Side-chain changes in a nanobody against a helix-turn-helix DNA binding domain protein

The site on this helix-turn-helix DNA binding domain protein posed a problem of mixed chemistry. Its largely helical surface set methionines and aromatic rings among acidic and basic side chains, so a binder had to cover greasy groups while leaving charges paired or exposed to water.

Target sequence: MPVRRSPWMNERAQLLVQYLAERHALVMTEEMARVHISGKLDMTAEFMGIGRQSAKMYINDDYVRRMADSFAGAVRDLQARSPRRGLRAVPDDD

Starting nanobody sequence: QVQLVESGGGLVQAGGSLRLSCAASGFGLRVPIMGWYRQAPGKQRELVAAIDSDGLTIYADFVEGRFTISRGNAKNTVYLQMNSLSVEDTAVYYCATLARLPGGPSSVYWGQGTQVTVSS

The predicted pose of the binder on its target:
């Protein structure tokens, strides 16, 4: 179900893109940001057994900043695990 | 067969701490989100905390920084560290997860619950 045109979604997607760029020097398109935020919204609503509108209160600005931090961490982990010149990958503890 | 097993509940004095554990088995893959709910007598079950597969956390407002949810090293294991407990925290605490079993719909799965009792 598309949520791409809502003001709520636009604000969250723009925040995610801006925070990644400013804090982590990473680029994400607004379209990809919308996909990530929509995924978290859907999962949260389903887990809690509530409507999507009610779930929006949990996907607040602080949550979005933490999404950015988590994404940046994952990027750094992948870069650290690159199999350059035959070096073994660092084990994933998850 | 899928199962969620809670442990760590008990009797504790106000101001004290408890650590709850939940292990989910039978799901095959890392589930997308796990969390804790609680239900006090005569009240509706309410979210306490949740953590997703990316490590993002959600807390109910009443937690006010007193509880911390975390993932364990074992697949599909979560903990709830509960500090500064008050009588109002007395409830049965349930572990829950959202998952889709092969060929089925996404569903929420529940543990049997563990009693937390805070004495004044």
């Amino acid at each position: 179900m598309p949520v791409r045109r809502s003001p709520w979604m636009n604000e969250r997607a723009q925040l995610l893109v801006q925070y990644l760029a400013e804090r982590h020097a990473l680029v994400m398109t607004e379209e990809m940001a919308r996909v990530h935020i929509s995924g978290k919204l859907d999962m949260t609503a389903e887990f809690m057994g509530i409507g999507r509108q009610s779930a929006k209160m949990y996907i607040n600005d602080d949550y979005v900043r933490r999404m950015a931090d988590s994404f940046a961490g994952a990027v750094r982990d992948l870069q650290a695990r690159s199999p350059r010149r035959g070096l073994r990958a660092v084990p994933d503890d998850d | 067969q899928v199962q969620l097993v809670e442990s760590g509940g008990g009797l504790v004095q106000a101001g004290g701490s408890l650590r709850l554990s939940c292990a989910a088995s039978g799901f095959g893959l890392r589930v997308p989100i796990m969390g804790w709910y609680r239900q006090a007598p005569g009240k509706q079950r309410e979210l306490v905390a949740a953590i997703d597969s990316d490590g993002l956390t959600i807390y109910a407002d009443f937690v006010e920084g007193r509880f911390t949810i975390s993932r364990g090293n074992a697949k599909n294991t979560v903990y709830l560290q509960m500090n500064s407990l008050s009588v109002e925290d007395t409830a049965v605490y349930y572990c829950a997860t959202l998952a889709r079993l092969p060929g089925g719909p996404s569903s929420v799965y529940w543990g049997q619950g563990t009693q937390v009792t805070v004495s004044s």

All structures and outcomes described here were computed predictions of the interface, and none was measured in a laboratory. Residues were numbered sequentially along each chain, without an antibody numbering scheme. Each mutant was made from and compared with the current lead, initially the starting nanobody. Changed positions always belonged to the binder, whose variable loops are CDR1, CDR2 and CDR3.

(1) Changing G to I at position 35 in CDR1 and L to V at position 98 in CDR3 was predicted to diminish binding greatly. G35 had only grazed target F47, while L98 had rested against target E46 and F47. The mutant could not be placed reliably on the target. Crowding by isoleucine or the shorter reach of valine may have been responsible.

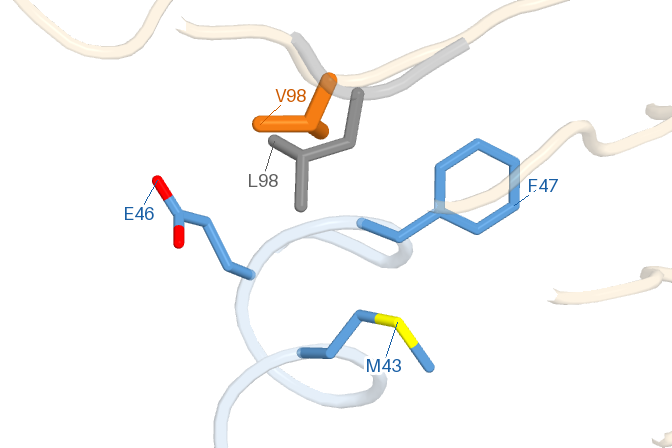
L to V at position 98, overlaid on the earlier design's pose, with the old side chain gray, the new one orange and target M43, E46 and F47 blue. These views use one predicted model apiece and draw its polar contacts as dashes; the description keeps to bonds found in a majority of the models.

(2) A single CDR1 change, I to F at position 33, sharply diminished predicted binding. Isoleucine had lain against target M43 and F47, and no dependable binding arrangement emerged with phenylalanine. Both residues are hydrophobic, which suggested that the difficulty lay in the size or shape of the rigid ring.

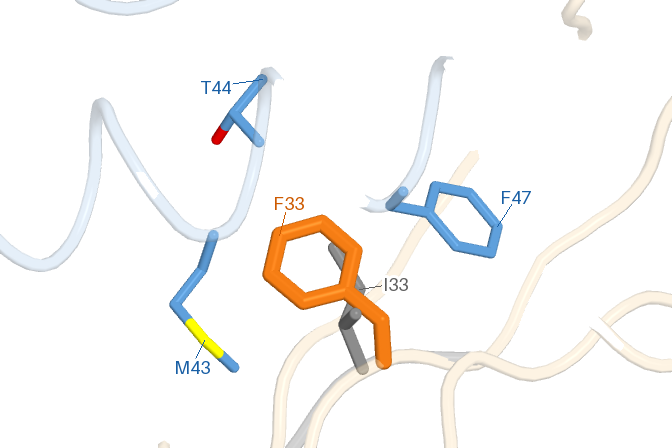
I to F at position 33, with target M43, T44 and F47.

(3) The mutant with I to L at position 58 in CDR2 showed diminished binding in the prediction. Isoleucine had touched target M48, Y58 and Y63, whereas leucine kept the tyrosines but lost M48. Moving the branch point of an equally large side chain apparently spoiled the fit.

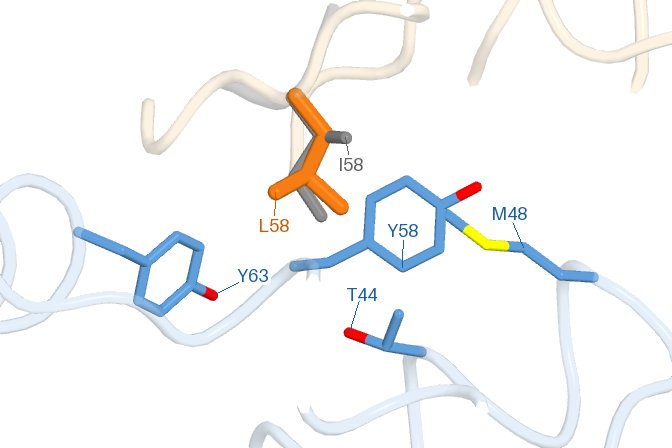
I to L at position 58, with target T44, M48, Y58 and Y63.

(4) Together, I to L at position 33 and D to E at position 54 in CDR2 were predicted to diminish binding severely. In the current lead, I33 met target M43 and F47, while D54 formed a salt bridge with target K40 and a backbone hydrogen bond to target S70. Although each change preserved chemical class, the mutant's placement became uncertain, hinting that geometry mattered at one or both positions.

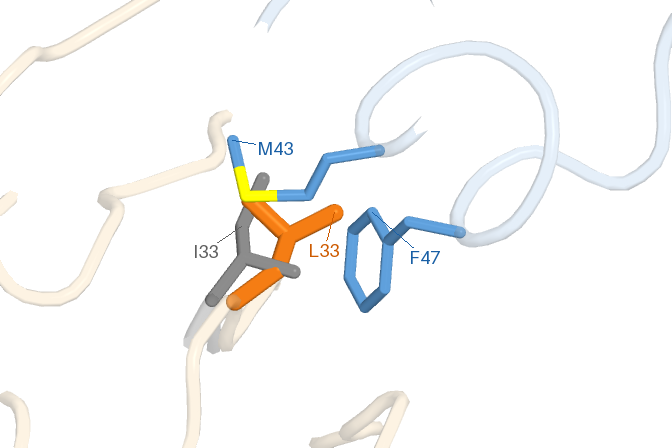
I to L at position 33, overlaid on the earlier design's pose, with target M43 and F47.

(5) Pairing R to H at position 30 in CDR1 with D to Q at position 54 greatly diminished computed binding. R30 had made no consistent contact with the target, so removal of the charge facing target K40 seemed the likelier cause. Without a reliable complex or separate changes, that remained an inference.

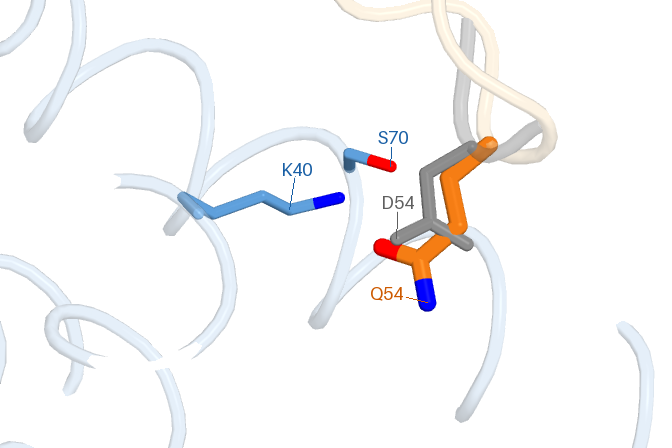
D to Q at position 54, overlaid on the earlier design's pose, with target K40 and S70.

(6) D to Q at position 54, combined with L to E at position 98, was predicted to diminish binding by a large margin. No trustworthy arrangement was obtained. The changes removed an acidic partner of target K40 and put an acid where leucine had met target E46 and F47. Lost attraction, lost hydrophobic contact and new repulsion could each have contributed.

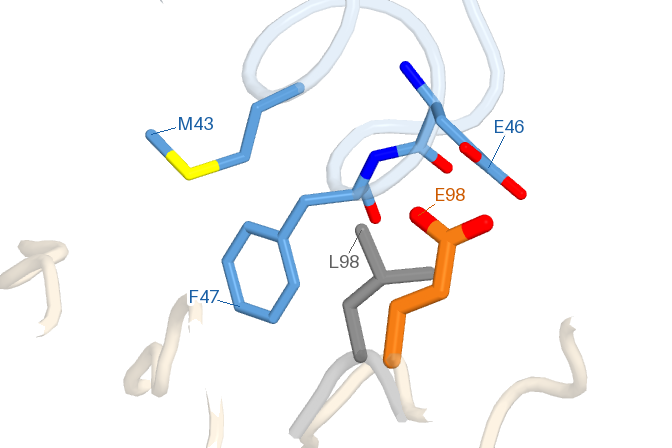
L to E at position 98, overlaid on the earlier design's pose, with target M43, E46 and F47.

(7) Changing P to L at position 32 in CDR1 and S to R at position 106 in CDR3 was predicted to boost binding, and this mutant became the current lead. Leucine settled against target M43, which proline had only brushed, and arginine replaced serine's hydrogen bond to target E46 with a salt bridge. Target M43 also gained contact with binder L98 and lost it with binder D52. Either fuller hydrophobic cover or charge pairing could have explained the gain.

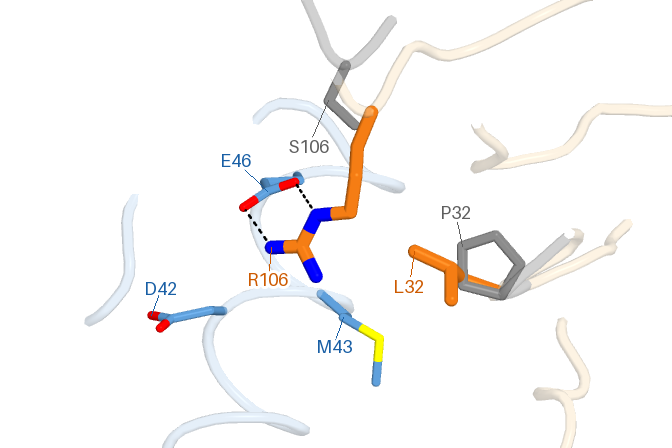
S to R at position 106 and P to L at position 32, with target D42, M43 and E46.

(8) With L to F at position 32 and R to S at position 106, predicted binding was greatly diminished. The mutant lacked both the leucine against target M43 and the charge paired with target E46, and its placement was unresolved. Serine had been compatible with the starting interface, so suspicion fell on the bulky phenylalanine, although it was not tested alone.

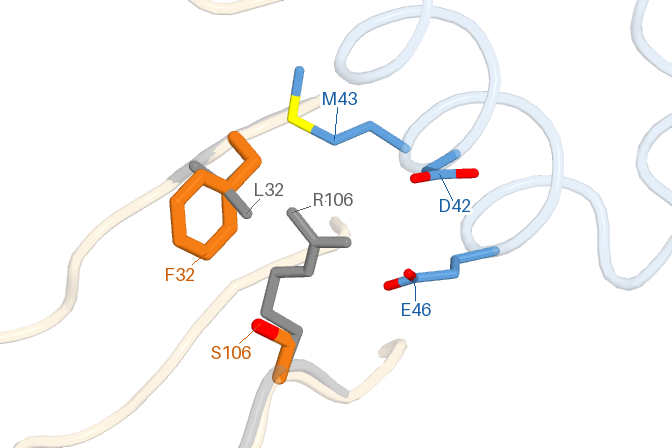
R to S at position 106 and L to F at position 32, overlaid on the earlier design's pose, with target D42, M43 and E46.

(9) On its own, I to M at position 33 boosted predicted binding and was carried forward. Methionine kept the contacts with target M43 and F47, and binder D52 regained its contact with M43. A flexible, unbranched chain probably adapted to this hydrophobic surface better than isoleucine or phenylalanine.

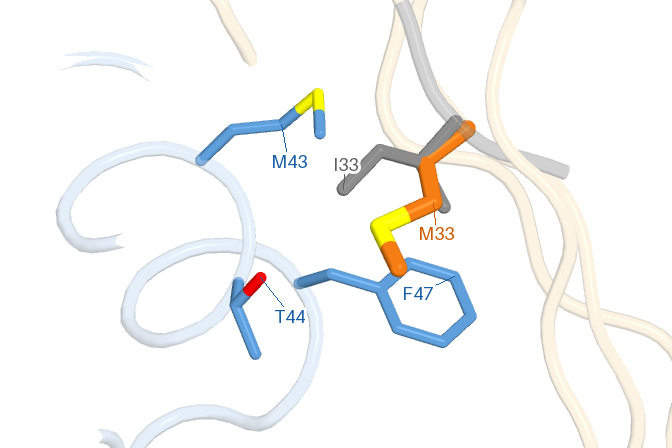
I to M at position 33, with target M43, T44 and F47.

(10) In CDR3, A to P at position 99 and R to P at position 106 were together predicted to diminish binding. Neither residue at position 99 engaged the target consistently. P106 still touched target E46 but could not form the salt bridge. The cost may have come from the missing charge or from prolines constraining the loop.

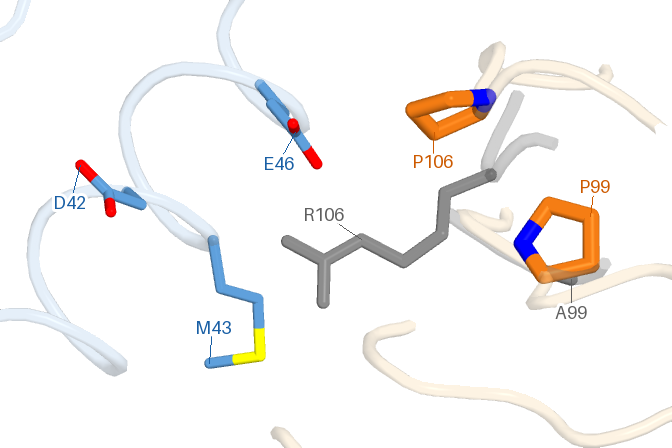
R to P at position 106 and A to P at position 99, with target D42, M43 and E46.

(11) The change of V to P at position 108 in CDR3 left predicted binding about the same and was not kept. Valine had leaned on target F47, whereas proline made no lasting contact. This particular contact therefore appeared dispensable.

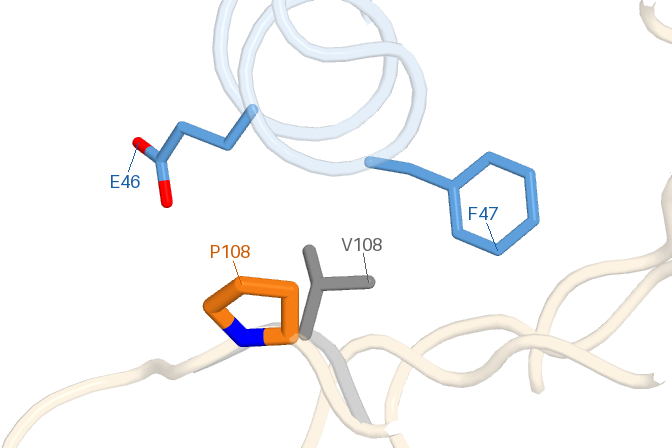
V to P at position 108, with target E46 and F47.

(12) A mutant carrying D to N at position 54 and V to H at position 108 was predicted to diminish binding. Asparagine kept the backbone hydrogen bond to target S70 but offered target K40 a hydrogen bond in place of the salt bridge. Histidine lay against target E46 and F47 and hydrogen-bonded to their backbone, while binder L98 lost target M43. The added bonds apparently did not make up for the losses.

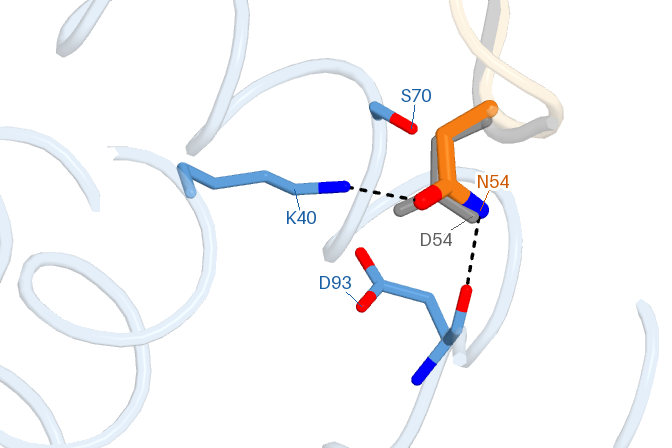
D to N at position 54, with target K40, S70 and D93.

(13) L to I at position 29 in CDR1, combined with A to K at position 96 in CDR3, was predicted to boost binding, and both changes entered the current lead. Position 29 had no regular target contact before or after. Lysine preserved alanine's contact with target F47 and added a hydrogen bond to that residue's backbone. Its hydrocarbon stem and terminal amine suited this double role, making it the likelier, though unproven, source of the gain.

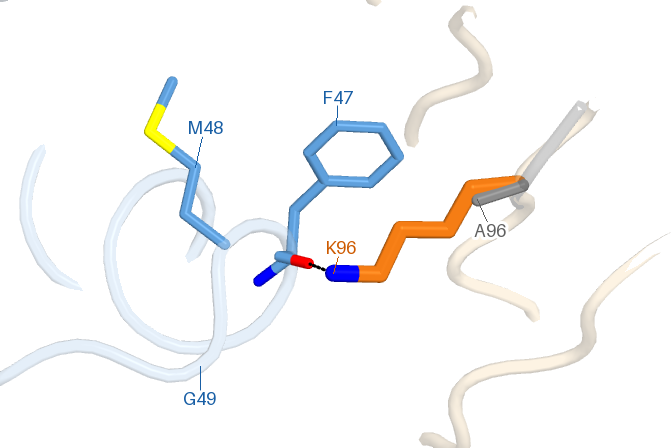
A to K at position 96, with target F47, M48 and G49.

(14) Introducing G to A at position 35 and L to Q at position 56 in CDR2 strongly diminished modelled binding. Alanine met target F47 more fully than glycine had, but binder framework residues Y37 and A50 no longer rested against it. Glutamine retained leucine's contacts with target Y63, R66 and M67 and added hydrogen bonds to R66 and the Y63 backbone, yet lost target K40. Crowding near F47, or a polar amide in a partly greasy site, may have outweighed the new bonds.

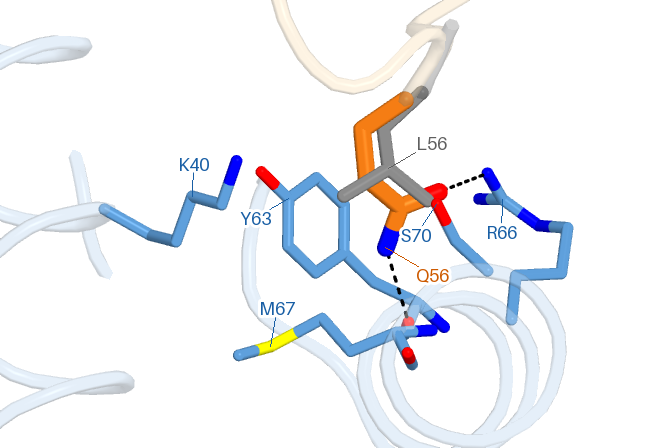
L to Q at position 56, with target K40, Y63, R66, M67 and S70.

(15) Changing M to W at position 33 and K to M at position 96 was predicted to diminish binding greatly. Both original residues had contacted target F47, with M33 also reaching target M43, and the mutant gave no reliable complex. Tryptophan may have been too bulky, as phenylalanine had seemed there, and methionine could not donate lysine's hydrogen bond.

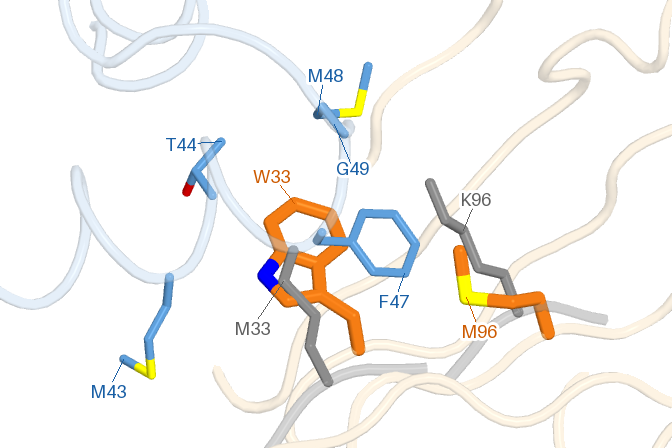
M to W at position 33 and K to M at position 96, with target M43, T44, F47, M48 and G49.

(16) Made alone, D to L at position 54 diminished predicted binding. The salt bridge to target K40 and backbone hydrogen bond to target S70 gave way to glancing contacts, and binder L56 also lost K40. This supported the view that the position favored an acid able to pair with the lysine.

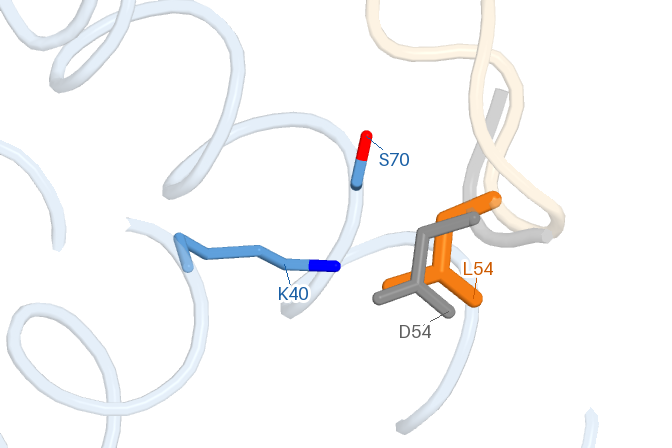
D to L at position 54, with target K40 and S70.

(17) With R to T at position 106, predicted binding was essentially unchanged, and the current lead was retained. Threonine sat against target E46 without arginine's salt bridge. That bridge thus seemed unnecessary in this background, which hinted that L32 had mattered in mutant 7 and the prolines themselves in mutant 10.

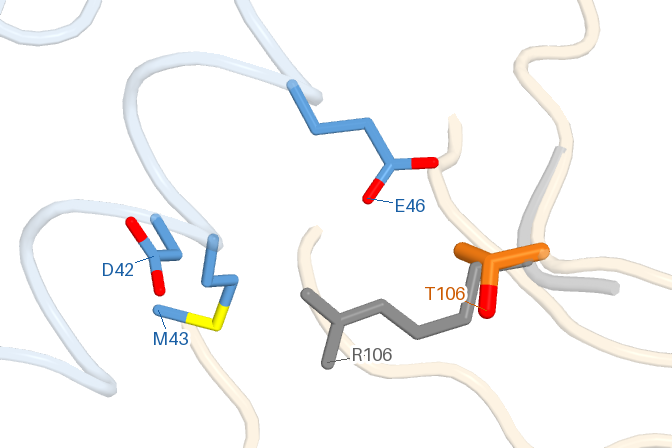
R to T at position 106, with target D42, M43 and E46.

The best design was mutant 13, which combined L to I at position 29, P to L at position 32, I to M at position 33, A to K at position 96 and S to R at position 106. Together these changes were predicted to boost binding greatly over the start, and the interface was modelled with confidence.

Final nanobody sequence: QVQLVESGGGLVQAGGSLRLSCAASGFGIRVLMMGWYRQAPGKQRELVAAIDSDGLTIYADFVEGRFTISRGNAKNTVYLQMNSLSVEDTAVYYCKTLARLPGGPRSVYWGQGTQVTVSS

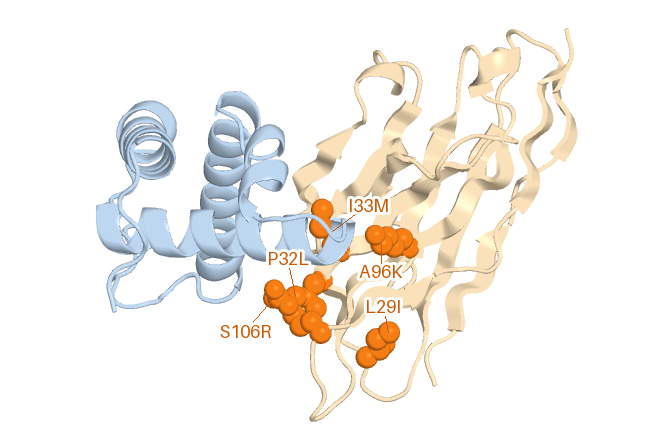
The whole final complex, with the target pale blue, the binder pale orange and side chains that differ from the start as orange spheres.

Overall, the predictions favored closely fitted hydrophobic cover over target M43 and F47, supplied by binder M33, Y37, A50, L98 and the stem of K96. Flexible methionine did best at position 33. Leucine at 32 and a hydrogen-bonding lysine at 96 also appeared useful, although each arrived with another change. In CDR2, the favored design set D52 and D54 against target K40, hydrogen-bonded T57 to target R66, and placed aliphatic L56 and I58 around target Y63. Binder I58 and framework L47 covered target M48.

Positions 106 and 108 were more forgiving, accepting threonine and proline respectively. The predictions argued against aromatic bulk at 33, leucine at 58 and replacing the aspartate at 54. On the weaker evidence of paired changes, they also disfavored phenylalanine at 32, enlarging G35, and polar replacements for L56 or L98.